User: A proline, the second of two in a row, sits on a helix in the middle of a site on HpaR, the homoprotocatechuate degradation operon regulator from Alphaproteobacteria. How does a 63-residue minibinder meet that site?

The target is: MKSYERALPIALLRAREATLRPFRRELEKIGLTVQQWRVIRVLAEGEPVSATELADLCVLMPPSLSRILKALTERGLIERVANKDARRRMVRITPAGCAKYRAMAGEAAEIYARIEAAFGADRMEALLDLLTDLRKSVEAAEI

The starting binder is: PSLEELEREYRQLEQFFTDLFDGAPKDMSDEEFKRENDRFEREFKEFLRKHGLEELIPELFNN

This is the structural model for those sequences.
């Protein structure tokens, strides 16, 4: 068994917290949590989606997304769309939500650039590839 | 409770969420939607408590 510091879940947790800290600080200035930002980003950068699709894309469990949708809807940042096809309800970003997205997008890009400069752009791409490969390998092994 | 029972109950709650948020349009007022959403949250909390997972409640519901 690896030492605590070398346990994979602990190493991932430490890296996640270190990289999220600057984003959290900027998000607090505009009244958003990291999880709310994930929802705003997905909706601003893509098409309207169902709540089930949104939960998968944002890596959120149903109760967490339920509360985030309520909070963001009450603030007028997102809305449910009446689907003319009557198949599924969809969620989309509002103009006010887009303004929140734009207010943060520049700061987020600068934070990413600073992390890449500190760590190394090529090292970052290699790390991202390995993280993707790790996830797929574990899922395929059905551990 | 068995792992199989836990998984079955979780899938039922997922279906509840899907039906409420993504289901075909229903003749449901905003007030009825709020009551159903509140019921979903209560049932999810009860599920977590039943299976000894109540420490997850703050994380899942404080966001």
């Amino acid at each position: 068994m690896k030492s605590y510091e070398r346990a994979l879940p602990i190493a991932l947790l430490r890296a996640r917290e270190a990289t999220l800290r600057p984003f959290r600080r900027e998000l607090e200035k505009i009244g958003l949590t990291v999880q709310q930002w994930r929802v705003i980003r997905v909706l601003a950068e893509g098409e309207p989606v169902s709540a089930t699709e949104l939960a998968d894309l944002c890596v959120l469990m149903p109760p967490s997304l339920s509360r985030i949708l309520k909070a963001l809807t009450e603030r007028g940042l997102i809305e449910r769309v009446a689907n003319k096809d009557a198949r599924r309800r969809m969620v989309r970003i509002t103009p006010a939500g887009c303004a929140k997205y734009r207010a943060m997008a520049g700061e987020a890009a600068e934070i990413y650039a600073r992390i890449e400069a500190a760590f190394g752009a090529d090292r970052m791409e290699a790390l991202l590839d390995l993280l993707t490969d790790l996830r797929k390998s574990v899922e395929a092994a059905e551990i | 409770p068995s792992l199989e029972e836990l998984e079955r109950e979780y899938r039922q709650l997922e279906q509840f969420f899907t039906d409420l948020f993504d289901g075909a349009p229903k003749d449901m007022s905003d007030e009825e939607f709020k009551r159903e959403n509140d019921r979903f949250e209560r049932e999810f909390k009860e599920f977590l408590r039943k299976h000894g997972l109540e420490e997850l409640i703050p994380e899942l519901f404080n966001n």

Expert: However plausible, the structures and binding effects here are all computed, not measured. That proline, target Pro63, is surrounded by binder Phe40, Phe44, Leu60 and Phe61. On the binder's first helix, Phe17 and Phe21 cover a patch around target Ala51 and Ser66, while Asp22 hydrogen-bonds to target Ala51, Thr52 and Arg89. Binder Glu41 forms a salt bridge with target Arg67.

User: The first round changes binder threonine 18 to phenylalanine, replacing a hydrogen-bond partner of target Thr52. What happens?

Expert: The mutation is predicted to improve binding, and this becomes the working design. The ring lies against target Ala51, Thr52, Ala55 and Pro62, and covering that largely nonpolar surface probably repays the lost bond.

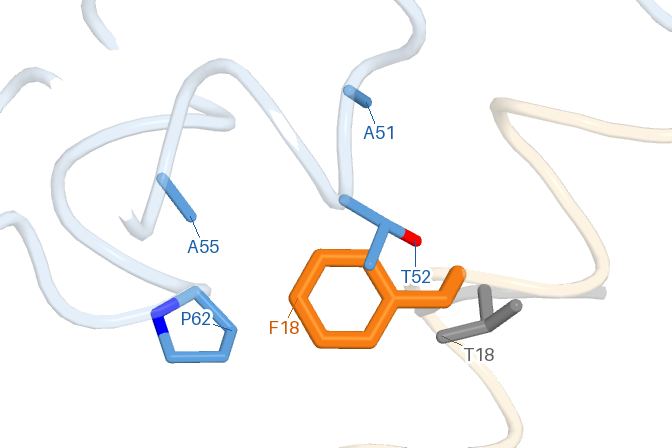
Threonine 18 to phenylalanine, with the old side chain gray, the new one orange, and target Ala51, Thr52, Ala55 and Pro62 blue. The close-ups each come from a single predicted structure, whose polar contacts are dashed; the discussion ignores those that don't recur across predictions.

User: On the binder's second helix, Phe44 rests on target Pro63. What about phenylalanine 44 to asparagine?

Expert: Computed binding goes down sharply. Asparagine still reaches the proline, but a small polar amide is probably a poor substitute for an aromatic face. Binder Phe17 also loses contact with target Leu65 and Ser66.

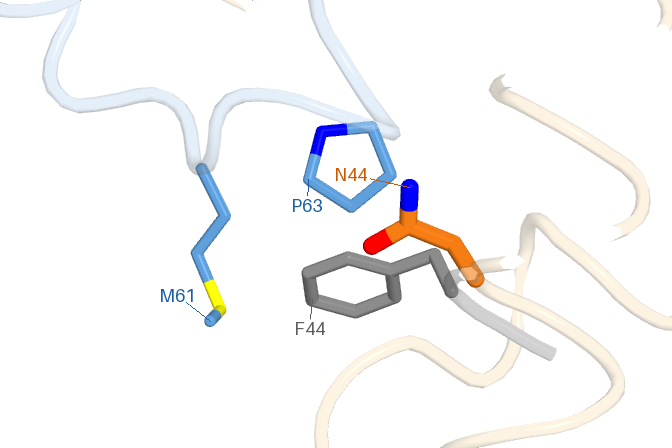
Phenylalanine 44 to asparagine, beside target Met61 and Pro63.

User: The binder's terminal Asn63 hydrogen-bonds to target Gln35 and Ser64, and through its backbone to Thr33 and Gln36. How does asparagine 63 to tryptophan fare?

Expert: It comes out behind in the prediction. Tryptophan keeps the packing against target Gln35, Ser64 and Ile68, but only the hydrogen bond to Ser64 survives. Added bulk apparently cannot replace the polar network.

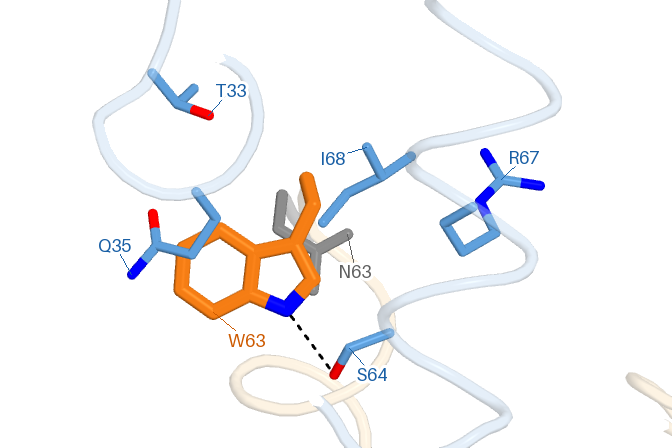
Asparagine 63 to tryptophan, near target Gln35, Ser64 and Ile68.

User: Binder Phe18 covers target Ala51, Thr52, Ala55 and Pro62. What does phenylalanine 18 to leucine do?

Expert: The variant is far less likely to bind, by the model, and no reliable placement emerges. Leucine is also nonpolar, so hydrophobicity alone seems insufficient, but the contacts do not explain so large a drop.

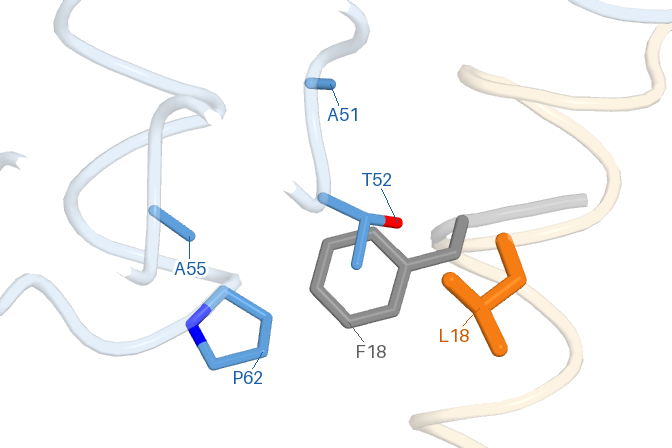
Phenylalanine 18 to leucine, with target Ala51, Thr52, Ala55 and Pro62.

User: And phenylalanine 18 to glutamate, on that same patch?

Expert: This is predicted to weaken binding greatly. Glutamate only grazes target Thr52, and binder Pro25 loses contact with target Ala82 and Arg89. A charge is probably costly beside this mostly nonpolar surface, and the working design keeps phenylalanine.

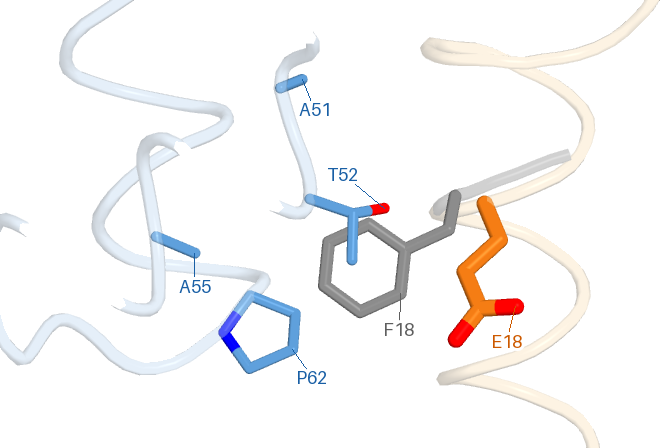
Phenylalanine 18 to glutamate, with target Ala51, Thr52, Ala55 and Pro62.

User: Binder Asp22 hydrogen-bonds to the backbones of target Ala51, Thr52 and Arg89 and to the Thr52 side chain, and pairs with target Arg88. What follows from aspartate 22 to valine?

Expert: Computed binding falls steeply, and the binder's position becomes uncertain. Valine's side chain can neither accept hydrogen bonds nor form a salt bridge, so an anchor is probably lost.

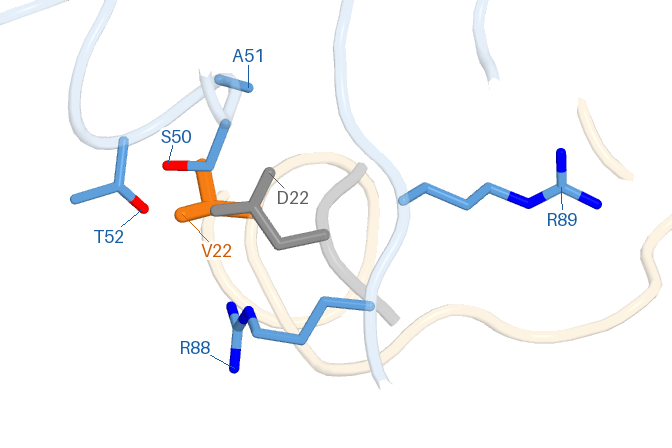
Aspartate 22 to valine, laid onto the earlier design's pose by target Ala51, Thr52, Arg88 and Arg89.

User: In the binder's loop, Ala24 just brushes target Arg87. What about alanine 24 to proline?

Expert: It comes out far behind in the prediction. A backbone hydrogen bond to target Arg89 appears, while binder Pro25 leaves target Ala82. Those changes hardly explain the drop, though two consecutive prolines may restrict the loop too much.

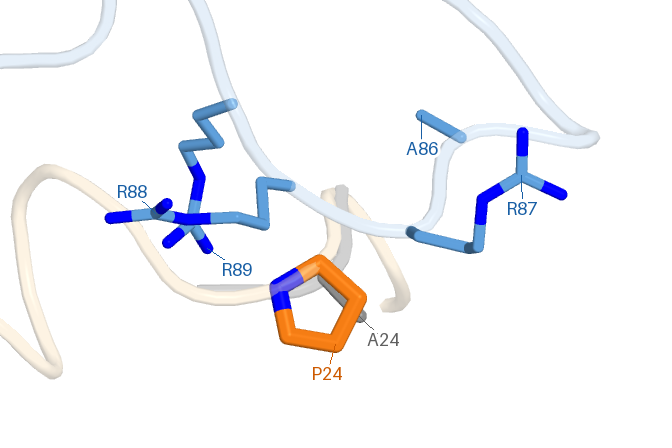
Alanine 24 to proline, beside target Ala86, Arg87, Arg88 and Arg89.

User: Its neighbor Pro25 lies against target Ala82, Ala86 and Arg89. How does proline 25 to tyrosine do?

Expert: The mutation is predicted to impair binding. Tyrosine finds no lasting contact, and binder Asp22 no longer touches target Ser50. The compact proline probably fits this turn better.

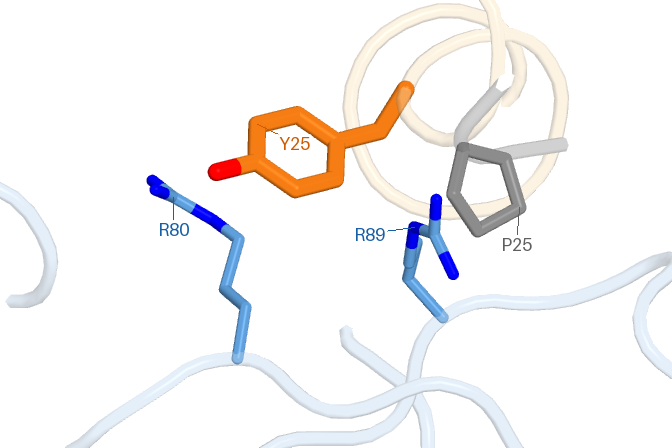
Proline 25 to tyrosine, with the old binder laid onto the new pose near target Arg80 and Arg89.

User: Binder Gly23 shares a backbone hydrogen bond with target Arg89. What comes of glycine 23 to tyrosine?

Expert: Computed binding goes up, and Tyr23 joins Phe18 in the working design. It lies along target Arg87 and Arg88 and hydrogen-bonds to the latter. Aromatic rings suit arginine side chains, which probably outweighs the packing that binder Pro25 loses.

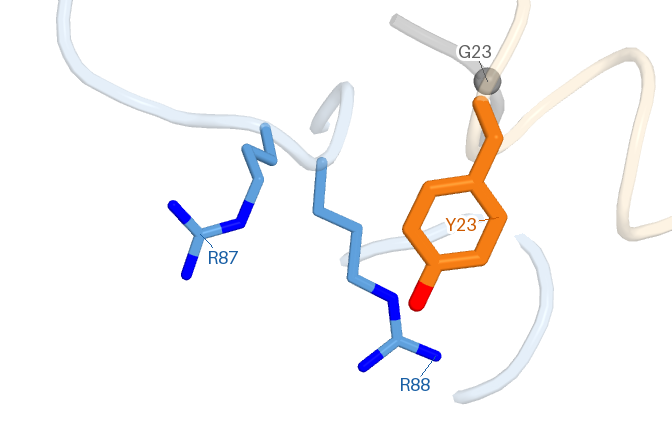
Glycine 23 to tyrosine, beside target Arg87 and Arg88.

User: Lys45, on the binder's second helix, has no stable target contact. What does lysine 45 to glutamate change?

Expert: Computed binding stays about level, so the mutation is not kept. Glutamate finds no partner either, which suggests that charge here matters little.

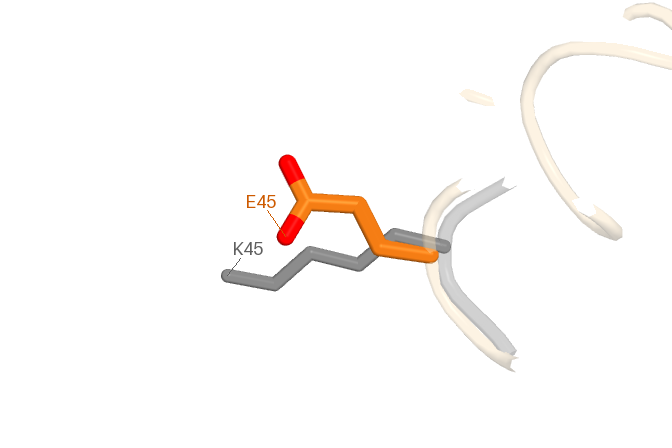
Lysine 45 to glutamate, with no target residue close enough to draw.

User: This round combines phenylalanine 17 to isoleucine, phenylalanine 18 to leucine and aspartate 22 to tryptophan. The two rings flank target Pro62, and the aspartate holds target Ala51, Thr52, Arg88 and Arg89. What results?

Expert: The combination is predicted to weaken binding severely. The binder shifts, with Ile17 on target Pro62 and Pro63, Leu18 on target Ala51, Pro62 and Leu65, and Trp22 on target Arg80 and Arg89. Losing the aspartate's bonds probably contributes, but the leucine also does badly alone.

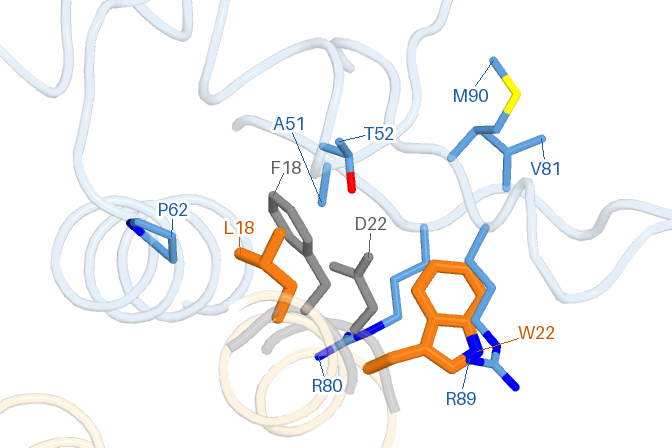
Aspartate 22 to tryptophan and phenylalanine 18 to leucine, with the old binder laid onto the new pose near target Ala51, Pro62, Arg80 and Arg89.

User: Next come phenylalanine 18 to tyrosine, lysine 26 to arginine and asparagine 37 to aspartate. The ring covers the target's Ala51 patch, the lysine skims target Ala86 and Arg89, and the asparagine hydrogen-bonds to target Ser66. How do they fare?

Expert: Together they come out behind in the prediction. Binder Asp37 keeps the serine bond and Arg26 remains peripheral, but Tyr18 touches only target Thr52. Reduced packing may be responsible, although no mutation is isolated.

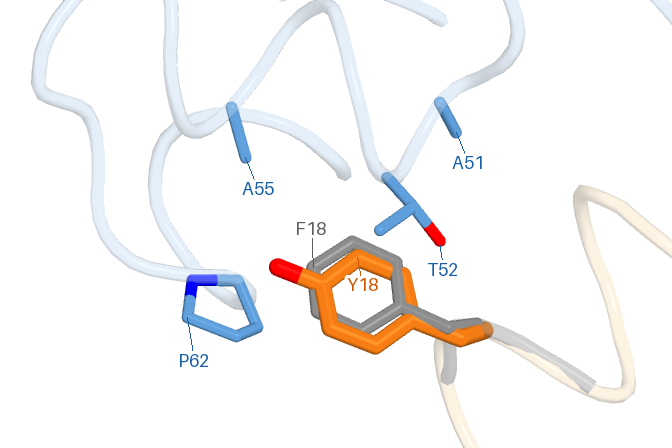
Phenylalanine 18 to tyrosine, with target Ala51, Thr52, Ala55 and Pro62.

User: What about tyrosine 10 to phenylalanine, phenylalanine 18 to glutamate and asparagine 63 to phenylalanine? On the target, the originals meet Met61, the Ala51 patch and the polar groups around Gln35, respectively.

Expert: By the model, this variant is much less likely to bind, and it has no dependable bound arrangement. The glutamate is damaging alone, and removing the terminal amide may add to the cost.

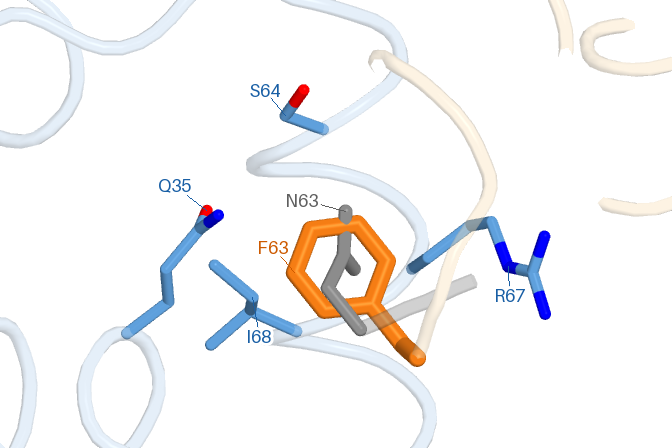
Asparagine 63 to phenylalanine, near target Gln35, Ser64, Arg67 and Ile68.

User: Another round joins aspartate 22 to asparagine, phenylalanine 33 to tyrosine and leucine 60 to isoleucine. The aspartate links target Thr52 and Arg88, the phenylalanine touches target Arg80, and the leucine meets target Met61, Pro63 and Ser64. What happens?

Expert: Computed binding drops a long way, with no convincing placement. Asparagine resembles aspartate in shape but cannot form the salt bridge. That is one plausible cause, though the other mutations may share the blame.

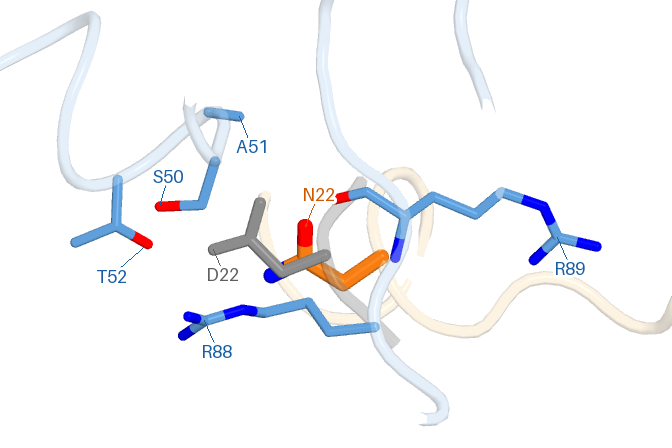
Aspartate 22 to asparagine, by target Ala51, Thr52, Arg88 and Arg89.

User: On the binder's third helix, Phe61 touches target Pro63 and Arg67, and its backbone hydrogen-bonds to that arginine. What does phenylalanine 61 to tyrosine do?

Expert: It is predicted to impair binding greatly. Tyrosine keeps only the packing against the arginine, and binder Leu60 loses a backbone bond to target Ser64. Accommodating the hydroxyl may displace this end of the binder.

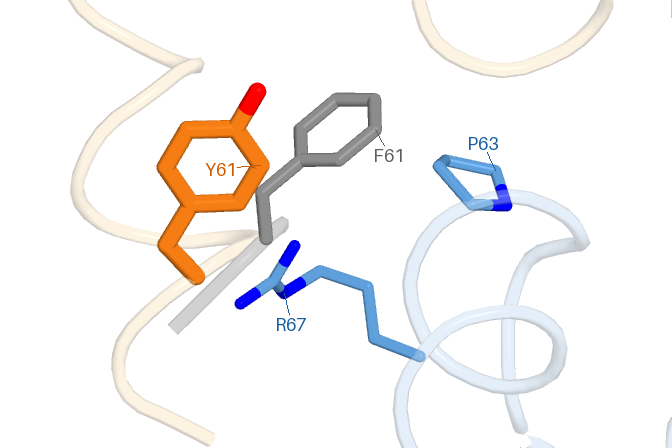
Phenylalanine 61 to tyrosine, beside target Pro63 and Arg67.

User: Now take leucine 3 to arginine, phenylalanine 18 to valine and asparagine 37 to glutamine. The leucine has no lasting target contact, the ring covers the target's Ala51 patch, and the asparagine bonds to target Ser66. What results?

Expert: The set is predicted to strengthen binding, and all three enter the working design. Binder Gln37 bonds to the backbone of target Ser66 and rests against Lys70. Binder Arg3 finds no partner and Val18 only grazes target Thr52, while binder Phe17 regains target Ala51. Glutamine's longer reach and nearby repacking may offset the lost ring, but no single mutation can take the credit.

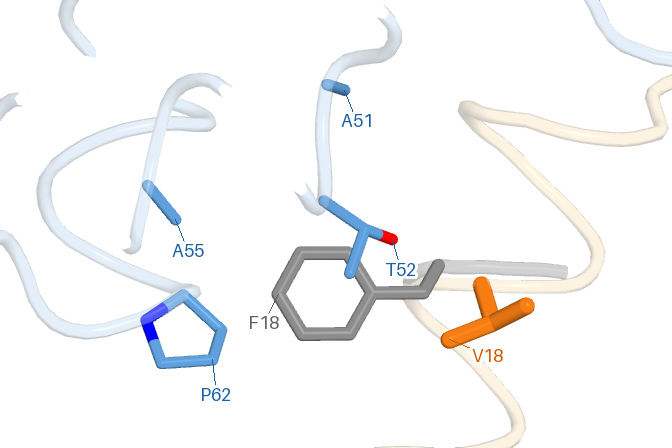
Phenylalanine 18 to valine, with target Ala51, Thr52, Ala55 and Pro62.

User: Binder Glu41 now hydrogen-bonds to target Ser66 and forms salt bridges with Arg67 and Lys70. How does glutamate 41 to tyrosine fare?

Expert: It comes out far behind in the prediction. The ring touches target Pro63 and Arg67, but both salt bridges vanish and binder Phe61 loses its hold on the arginine. This basic patch appears to favor a negative charge.

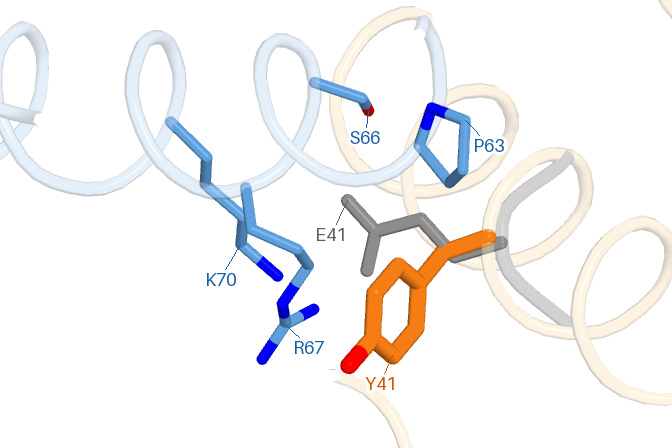
Glutamate 41 to tyrosine, among target Pro63, Ser66, Arg67 and Lys70.

User: Binder Gln37 meets the backbone of target Ser66 and lies against Lys70. What about glutamine 37 to lysine?

Expert: Computed binding goes down heavily. The new lysine still touches target Lys70, but the hydrogen bond disappears, as does binder Asp38's salt bridge to that residue. Repulsion between the two lysines is a likely reason.

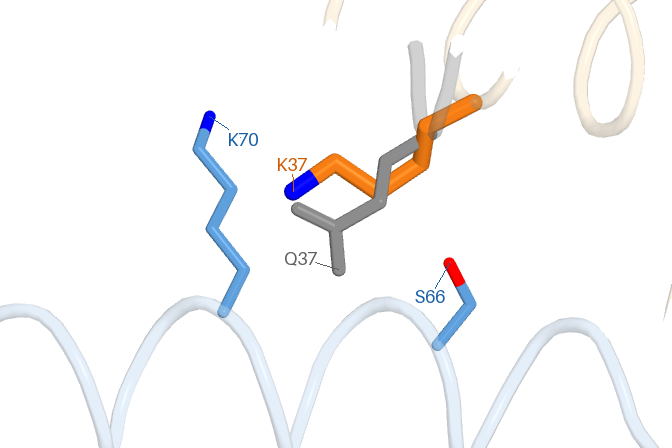
Glutamine 37 to lysine, beside target Ser66 and Lys70.

User: What of aspartate 22 to glutamine, proline 25 to asparagine and glutamate 41 to histidine? The aspartate holds target Ala51, Thr52 and Arg88, the proline skims target Arg89, and the glutamate pairs with target Arg67 and Lys70.

Expert: The model makes this variant far less likely to bind and cannot place it reliably. Removing both carboxylates probably undoes two anchors at once, though the individual effects cannot be separated.

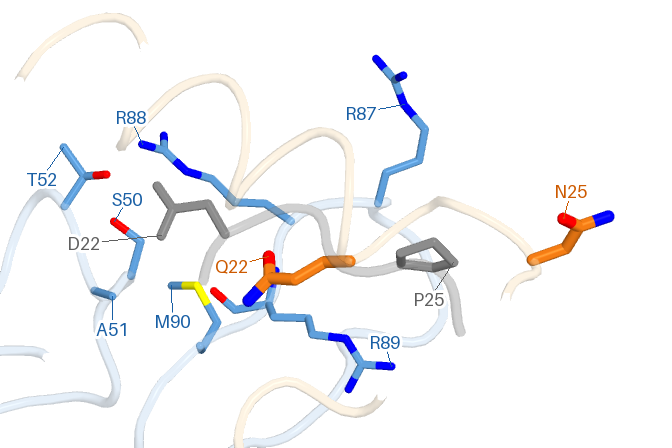
Aspartate 22 to glutamine and proline 25 to asparagine, laid onto the earlier design's pose near target Ala51, Thr52, Arg88 and Arg89.

User: Which design is best overall?

Expert: It is the working design carrying leucine 3 to arginine, threonine 18 to valine, glycine 23 to tyrosine and asparagine 37 to glutamine. It comes out far ahead of the start in the prediction, with a confidently modelled interface.

Its sequence is: PSREELEREYRQLEQFFVDLFDYAPKDMSDEEFKREQDRFEREFKEFLRKHGLEELIPELFNN

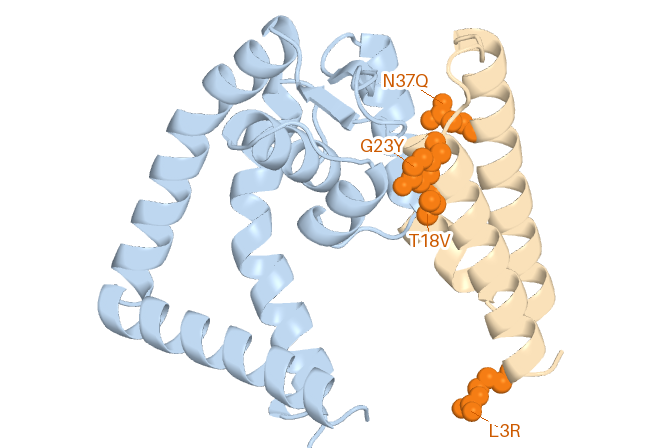
The whole final complex, with the target pale blue, the binder pale orange and the side chains that differ from the start as orange spheres.

User: What does this target want from a binder?

Expert: The predictions favor a nonpolar center flanked by acidic anchors. Binder Phe17, Phe40, Phe44, Leu60 and Phe61 enclose the target's two prolines, and both asparagine at 44 and tyrosine at 61 are costly. Binder Asp22 suits target Ala51, Thr52 and Arg88, while binder Glu41 suits target Arg67 and Lys70.

At the binder's edges, they favor tyrosine at 23 against the target's arginine loop, alanine at 24, proline at 25 and a small amide at 63. Glutamine at 37 and valine at 18 are supported only as part of a combination. Position 18 follows no simple size rule, since phenylalanine beats threonine while leucine fares very poorly.

The predictions argue against removing either acidic anchor, placing glutamate at binder position 18, adding a proline at 24, or setting a positive charge against target Lys70.